# Mutations in an antibody Fv modelled against an archaeal DUF1922 protein

Target, a DUF1922 domain-containing protein from Archaea (possibly one domain of it): MTEKERFWIIKCPRCHTHQIADSRNKSKTCSQCSRRFEILDLPILASAKDAREARAIVAELKMPRTTLSEPKVI

Starting antibody Fv: VH: QVQLVQSGAEVRKPGASTKVSCKASGYTFTDFEIHWVRQAPGQGLEWMGIIFPEDGETTYAQKLQGRVTMTRDTSTSTVYMELSSLRSEDTAVYYCARKYGDDGGGGFTFGYWGQGTLVTVSS VL: QSVLTQPSSVSGTPGQRVTISCSGSSSNIDLYNVNWYQQLPGTAPKLLIYGDNKRPSGVPDRFSGSKSGTSASLAISGLQSEDEADYYCAALDDSLGAQVFGGGTKLTVL

A model of the two together, with the target as the first chain:
């Protein structure tokens, strides 16, 4: 029914910041610490169909903890 | 005061190599990665690669893979960028750069820049 | 050929507001923060805007940045003659695994 979503929310294995990974790629450069890492075998914390949704999920994860909900952030 | 001071201008022939130095001061050298960015005359900026002084790990732009080598000397707080098999299109000003800070903008936010090193490749 | 597209030049008169556009894609601007650099003639680039819309210490608030989707914009209000420079947008790009820059925009203050 649903295809694999384009974007995965992961944590950089080096600095542990939340990252948006393209699910079609094998590796990624961390936007925070600049280290390159393999995506394979990392826990997928959430997924999104497009970049806007992915950015919204990451923004929610960075906010002071008040509400973390199953996210379809508009 | 964070400073990045680069070595002087160079003239090289096609096929030669060049090695540019960047001496860091005003912070703990091993705490921050150093990027290299070049600018051909009258052209824009092109990212070349990164070195982490802590462990010497490097990542290079794909188009330069095999021609660029970045190294560091922690005892002198200096990074080096060596570009081999030089071509005329490698004529550029070469900059080293460091990120703005730990908590602002991310790893590719270049808050500190060296003064630049002109490398001219001519026959 | 720049991954990020900027106009080659923009002009304005003192006191006016100008904008410089930066067009990217789903592999860069749509995912990652945009930074802006100012380059005065004969000098290294200087960080002007980071995190899409934040100013480093010492940058006047007449410089502002914004982003929508795959496009970003630098606005300069109260234009001054010392603003005459080259301006570059930049972002991380997933396809290249690298920082990419716009081609640069020459701002002329008439």
């Amino acid at each position: 029914m649903t295809e694999k979503e384009r974007f995965w929310i992961i944590k950089c294995p080096r600095c542990h910041t939340h990252q948006i990974a393209d699910s079609r790629n094998k590796s990624k450069t961390c936007s925070q610490c600049s280290r390159r890492f393999e995506i394979l075998d990392l826990p997928i914390l959430a997924s999104a169909k497009d970049a806007r949704e992915a950015r919204a999920i990451v923004a929610e994860l960075k906010m002071p903890r008040t509400t973390l909900s199953e996210p379809k952030v508009i | 005061q964070v400073q990045l001071v680069q070595s002087g201008a160079e003239v090289r022939k096609p096929g030669a190599s060049t090695k540019v130095s960047c001496k860091a001061s005003g912070y703990t050298f091993t705490d921050f990665e150093i990027h290299w960015v070049r600018q051909a005359p009258g052209q824009g900026l092109e990212w070349m690669g990164i070195i982490f002084p802590e462990d010497g790990e490097t990542t290079y732009a794909q188009k330069l893979q095999g021609r660029v080598t970045m190294t560091r000397d922690t005892s002198t707080s200096t990074v080096y960028m060596e570009l081999s098999s030089l071509r005329s299109e490698d004529t550029a000003v070469y900059y080293c750069a460091r990120k703005y800070g730990d908590d602002g903008g991310g790893g590719f936010t270049f808050g500190y820049w060296g003064q630049g090193t002109l490398v001219t490749v001519s026959s | 050929q720049s991954v990020l597209t900027q106009p080659s030049s923009v002009s304005g008169t003192p006191g006016q507001r100008v904008t410089i556009s930066c067009s990217g894609s789903s592999s860069n601007i749509d995912l990652y923060n945009v930074n802006w650099y100012q380059q005065l003639p004969g000098t290294a680039p200087k960080l002007l805007i980071y995190g899409d819309n934040k100013r480093p210490s010492g940058v006047p608030d007449r410089f502002s940045g914004s982003k929508s989707g795959t496009s970003a914009s630098l606005a300069i209000s109260g234009l001054q003659s010392e603003d005459e420079a080259d301006y570059y947008c930049a972002a991380l790009d997933d396809s290249l695994g690298a920082q990419v820059f716009g081609g640069g925009t020459k701002l002329t203050v008439l």

The prefixes H: and L: mark the heavy and light chains, and target residues have none. Numbering is sequential along each chain. Every structure and every statement about binding here comes from calculation, not experiment.

The site is largely polar and basic. In the starting model, the heavy chain covers the target stretch from T29 to R35, with acidic CDR-H2 residues facing R14 and R35. The light chain meets the strand residues F7, I20, K28 and T29 and the helix bearing A51 and R55. Each mutant is built on the running best and compared with it.

## CDR-L1 and the heavy chain around S34 and R35

L:D30Y, in CDR-L1, is predicted to leave binding about the same. The aspartate rests against A51 and holds R55 through a salt bridge and a backbone hydrogen bond. Tyrosine gives up these polar links to lie along A51, R52 and R55, while L:L31 loses F7 and A51, and L:Y32 its bond to I20. Broader packing on the helix may offset the losses. The starting design remains the running best.

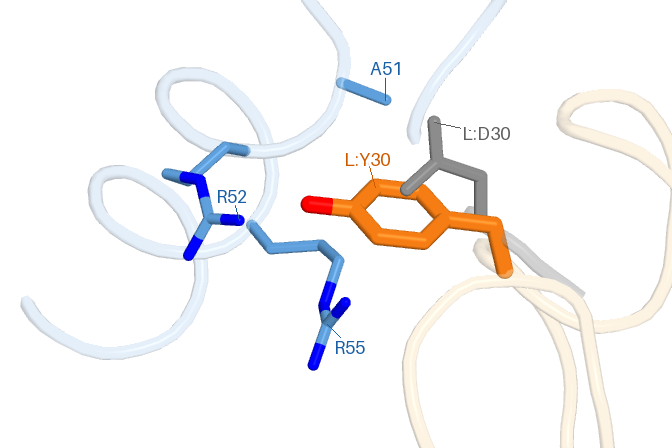
L:D30Y beside A51, R52 and R55, with the old side chain in gray, the new one in orange and target residues in blue. Here and below, any dashes link polar atoms that lie close in one sampled model; the text goes by what most predictions agree on, which may be fewer bonds.

The combination of H:F52H, H:E57D and L:D30T is strongly disfavored by the calculation. In CDR-H2, histidine still sits against S34 and R35 as phenylalanine does, but the shorter acid at H:57 pairs with R35 and lets go of R14. Threonine at L:30 keeps A51 and the backbone bond to R55 but cannot form the salt bridge. This mutant alone cannot apportion the blame, and it is discarded.

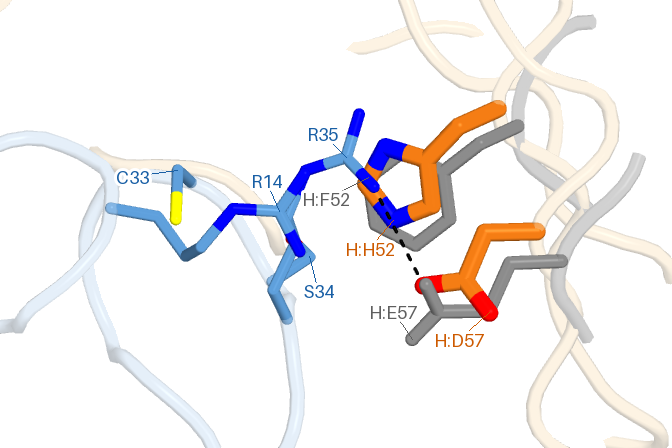
H:F52H and H:E57D with R14, C33, S34 and R35.

On its own, H:E57D makes no appreciable difference to predicted binding and is not kept. Again the R35 salt bridge survives while that to R14 goes, perhaps at little cost because H:D55 also engages R14. The preceding penalty therefore probably comes from H:F52H, L:D30T or the mutations acting together.

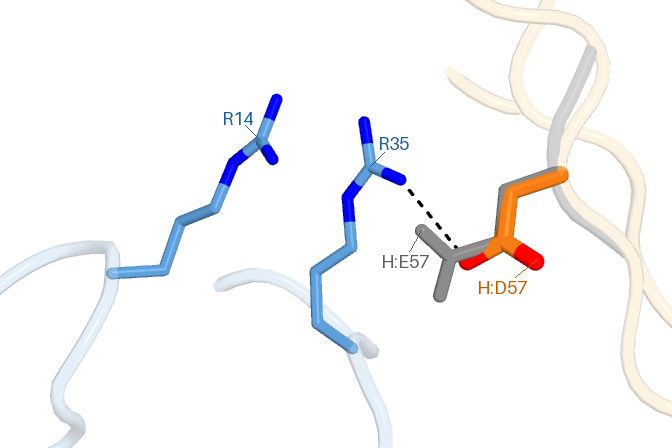
H:E57D with R14 and R35.

H:E33Y, in CDR-H1, is predicted to impair binding severely. The glutamate lies against S34 and hydrogen-bonds to it, whereas the tyrosine mutant yields no reliable complex from which to read contacts. A bulky ring may not fit this close to the target. Glutamate stays.

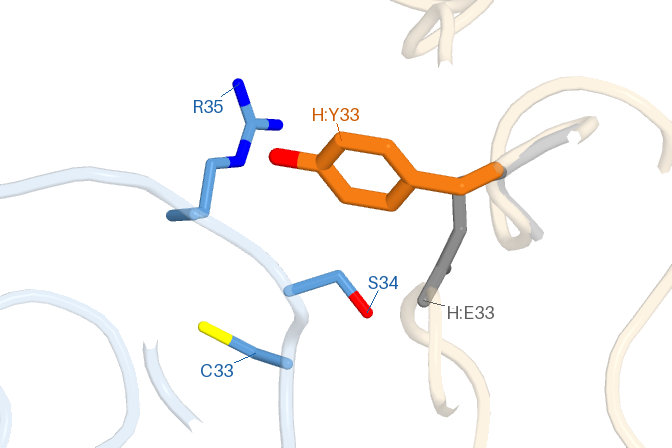
H:E33Y overlaid on the earlier design's pose, near C33, S34 and R35.

## The light-chain loops and H:F52

The calculation strongly disfavors L:G97L, in CDR-L3. Glycine hydrogen-bonds to T29 through its backbone, and with leucine the Fv cannot be placed on the target with confidence. One possible reason is that a branched hydrocarbon has nothing to offer the polar groups around S27, T29 and R36. The mutation is dropped.

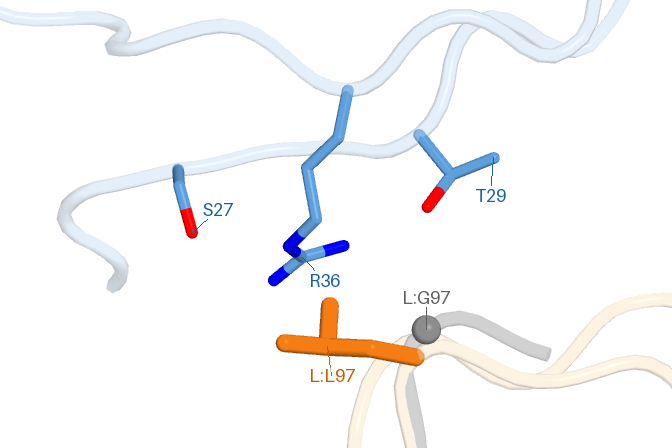
L:G97L overlaid on the earlier design's pose, near S27, T29 and R36.

L:S26D, in CDR-L1, is predicted to boost binding. Serine only grazes R6, whereas aspartate forms a salt bridge with it, extending the interface to another basic residue. H:G107 also gains a backbone hydrogen bond to S34, but that bond appears in the neutral L:D30Y mutant too, so the charge pair is the likelier cause. This mutant becomes the running best.

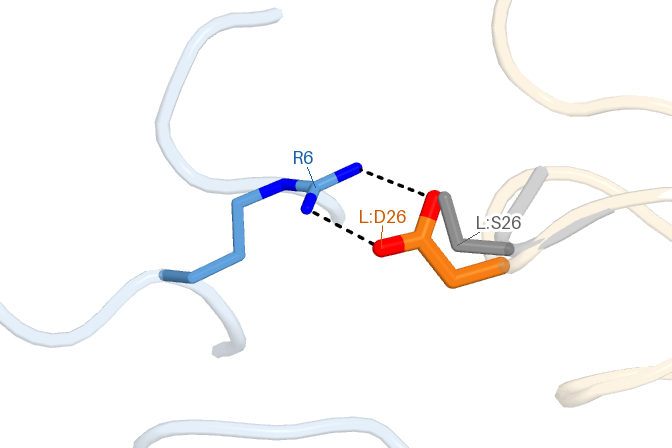
L:S26D with R6.

H:F52I is predicted to diminish binding sharply and is rejected. The phenylalanine ring lies against S34 and R35, and the isoleucine mutant has no dependable binding pose. Isoleucine is also hydrophobic, but its β-branched shape probably cannot replace a flat face against the arginine.

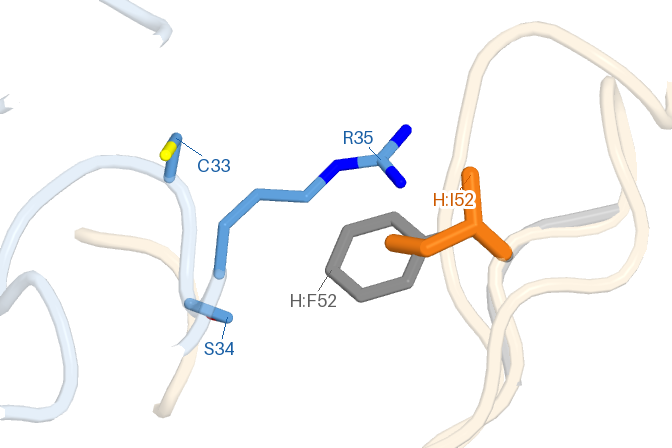
H:F52I overlaid on the earlier design's pose, near C33, S34 and R35.

H:F52L is likewise heavily disfavored by the calculation. Leucine keeps R35 but loses S34, and the Fv moves on the target. The hydrogen bonds from H:E33 and H:G107 to S34 disappear, as does the salt bridge between H:D55 and R35. The ring thus seems to help seat its polar neighbors, and it is retained.

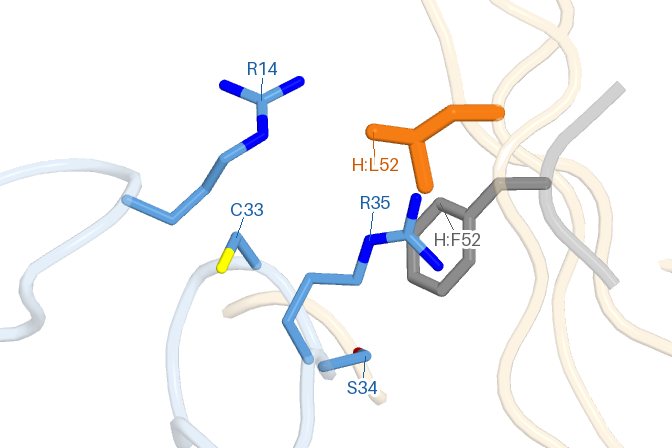
H:F52L with R14, C33, S34 and R35.

Together, H:F52Q, H:E57T and L:L31I are predicted to impair binding greatly. Glutamine trades the ring's packing for hydrogen bonds to R35 and the C33 backbone. Threonine still touches R35 but forfeits the salt bridges to it and R14. In CDR-L1, isoleucine meets F7, I20 and A51 just as leucine does. The heavy-chain changes are the more plausible culprits, although none is isolated, and the running best stands.

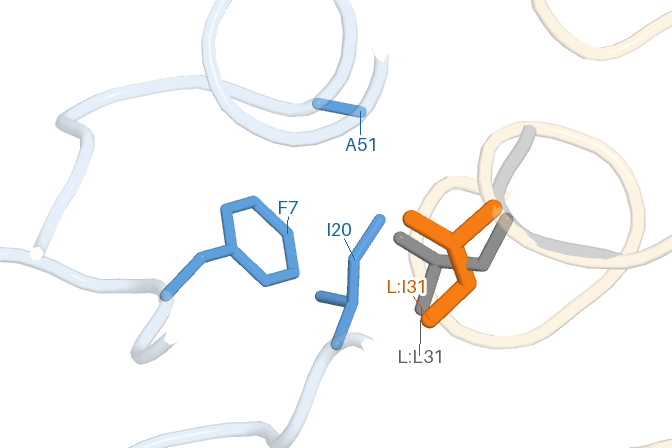
L:L31I with F7, I20 and A51.

## Around the S27–T29 strand

The mutant carrying H:E33D, L:D30E and L:G97N is favored by the calculation and becomes the running best. The shorter H:D33 loses the hydrogen bond to S34 and only skims C33 and S34. L:E30 keeps A51 but, in this model, lacks the polar links to R55. The visible gain is at L:97, where asparagine hydrogen-bonds to S27 and T29, lies against K28 and R36, and bonds to R36 through its own backbone.

An amide can both donate and accept hydrogen bonds, which may explain why it suits a place where the similarly sized leucine does not. L:G97N is the likeliest contributor, but it is not tested alone.

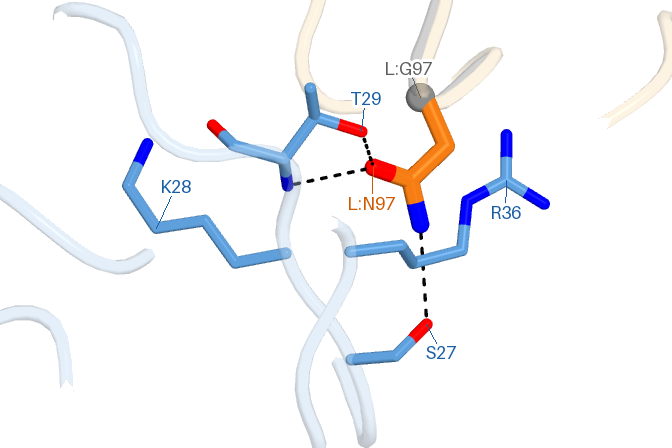
L:G97N with S27, K28, T29 and R36.

Pairing L:Y32N with L:D94N is predicted to improve binding. In CDR-L1, the tyrosine hydrogen-bonds to K28 and the I20 backbone and rests on S31, whereas asparagine merely brushes S31. In CDR-L3, L:N94 exchanges the K28 salt bridge for packing against that lysine, keeps a backbone bond to N25 and takes over the bond to the I20 backbone.

Nearby, L:S95 gains hydrogen bonds to D22 and N25, and L:S27 gains one to R6, although L:N97 loses its link to S27. Removing the ring may let CDR-L3 settle closer, and a neutral amide may be easier to place near the acidic D22. The two effects cannot be separated, and both mutations enter the running best.

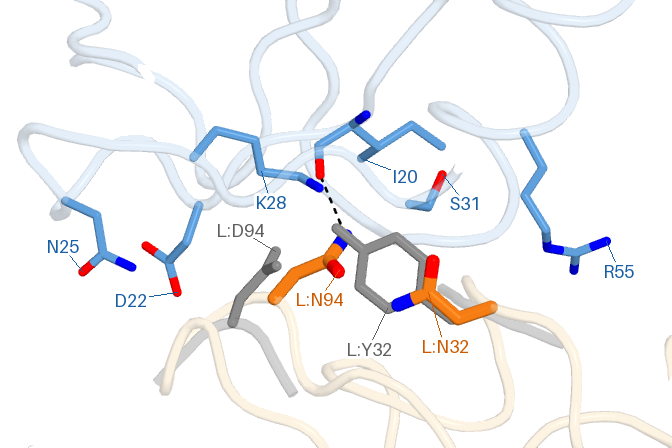
L:D94N and L:Y32N with I20, D22, N25, K28, S31 and R55.

## CDR-H2, CDR-H3 and the light-chain contacts near D22

H:F52Y with H:K99G is predicted to diminish binding. Tyrosine preserves the packing against S34 and R35 and adds hydrogen bonds to their backbone, while glycine removes a CDR-H3 lysine that has only marginal contact with Q32. However, H:E54 loses its salt bridge to R35, H:D55 its salt bridge to R14, and H:G107 its backbone pairing with S31. The hydroxyl may displace CDR-H2, or glycine may loosen CDR-H3. Neither mutation is kept.

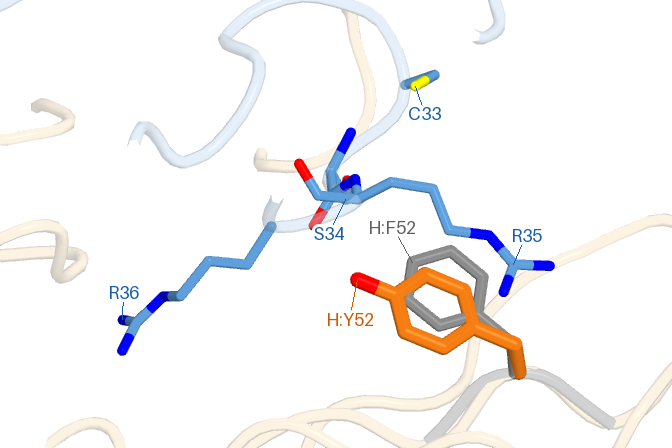
H:F52Y with C33, S34, R35 and R36.

A large drop in binding is predicted for L:L31Q with L:S95Q. Glutamine at L:31 still touches F7 and finds a hydrogen bond to D22, but leaves I20 and A51. At L:95, the longer side chain gives up serine's bonds to D22 and N25, and L:N94 loses the I20 backbone. New contacts between L:D26 and R6 do not compensate. Uncovering the hydrophobic patch and disturbing CDR-L3 could each contribute, and the mutant is set aside.

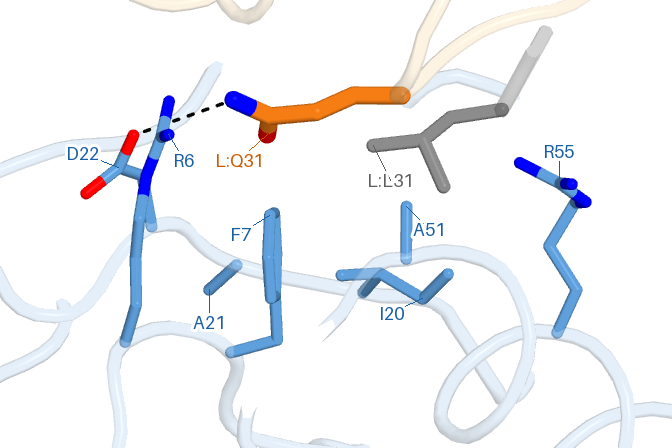
L:L31Q with F7, I20, D22, A51 and neighboring target residues.

L:L96F is neither favored nor disfavored by the calculation. Leucine and phenylalanine alike make only glancing contact with R36, so the ring finds little to cover. Elsewhere the changes appear to balance, with H:E54 replacing H:E57 at R14, for example. The running best is unchanged.

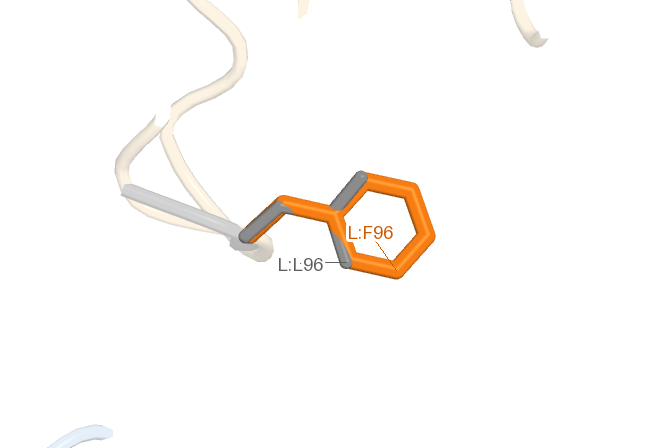
L:L96F, with no target residue close enough to be drawn.

Predicted binding also holds roughly level with H:D55N and L:S95N, which are not adopted. H:N55 loses the salt bridges to R14 and R35, perhaps tolerably because H:E54 and H:E57 remain. L:N95 gives up D22 but hydrogen-bonds to N25, while L:N94 trades its bond to I20 for one to K28. Opposing effects of the two mutations cannot be excluded.

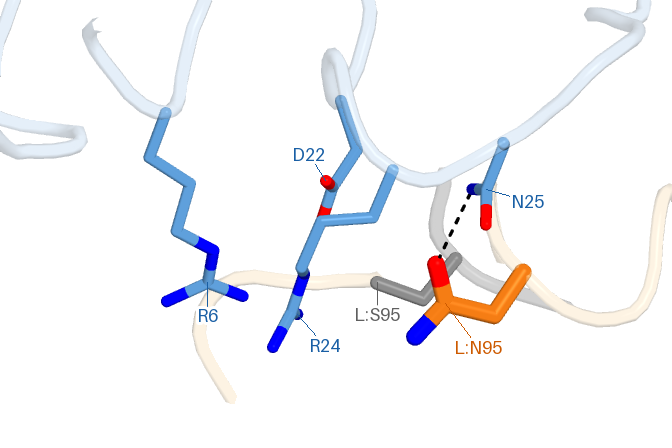
L:S95N with R6, D22, R24 and N25.

## The interface as a whole

The best design overall carries H:E33D, L:S26D, L:D30E, L:Y32N, L:D94N and L:G97N: VH: QVQLVQSGAEVRKPGASTKVSCKASGYTFTDFDIHWVRQAPGQGLEWMGIIFPEDGETTYAQKLQGRVTMTRDTSTSTVYMELSSLRSEDTAVYYCARKYGDDGGGGFTFGYWGQGTLVTVSS VL: QSVLTQPSSVSGTPGQRVTISCSGSDSNIELNNVNWYQQLPGTAPKLLIYGDNKRPSGVPDRFSGSKSGTSASLAISGLQSEDEADYYCAALDNSLNAQVFGGGTKLTVL

It is predicted to bind far better than the starting Fv, and its interface is modelled with confidence. Here L:E30 does form the salt bridge and backbone bond to R55, so their earlier absence is not inherent to glutamate.

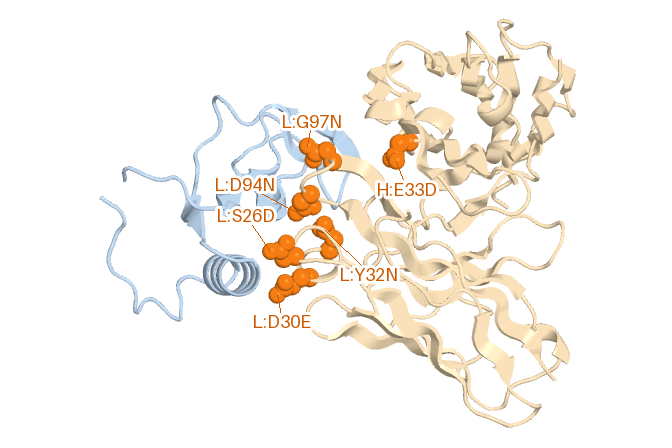
The whole final complex, with the target in pale blue, the Fv in pale orange and side chains that differ from the start as orange spheres.

The predictions favor phenylalanine at H:52 against S34 and R35, flanked by acids at H:54, H:55 and H:57 that face R35 and R14, though not every salt bridge seems necessary. H:G107 and H:F108, never mutated, supply backbone bonds and packing along T29 to S34. On the light chain, the favored design places an acid at L:26 for R6 and an aliphatic side chain at L:31 over F7, I20 and A51. Small neutral polar residues at L:94, L:95 and L:97 hydrogen-bond to I20, D22, N25 and the S27–T29 strand, accompanied by asparagine at L:32. L:30 and L:96 each tolerate an aromatic ring without predicted gain.

The calculations argue against isoleucine or leucine at H:52, tyrosine at H:33 and leucine at L:97. Less certainly, since they appear only in combinations, they also discourage polar replacements at H:52 and glutamine at L:31 and L:95.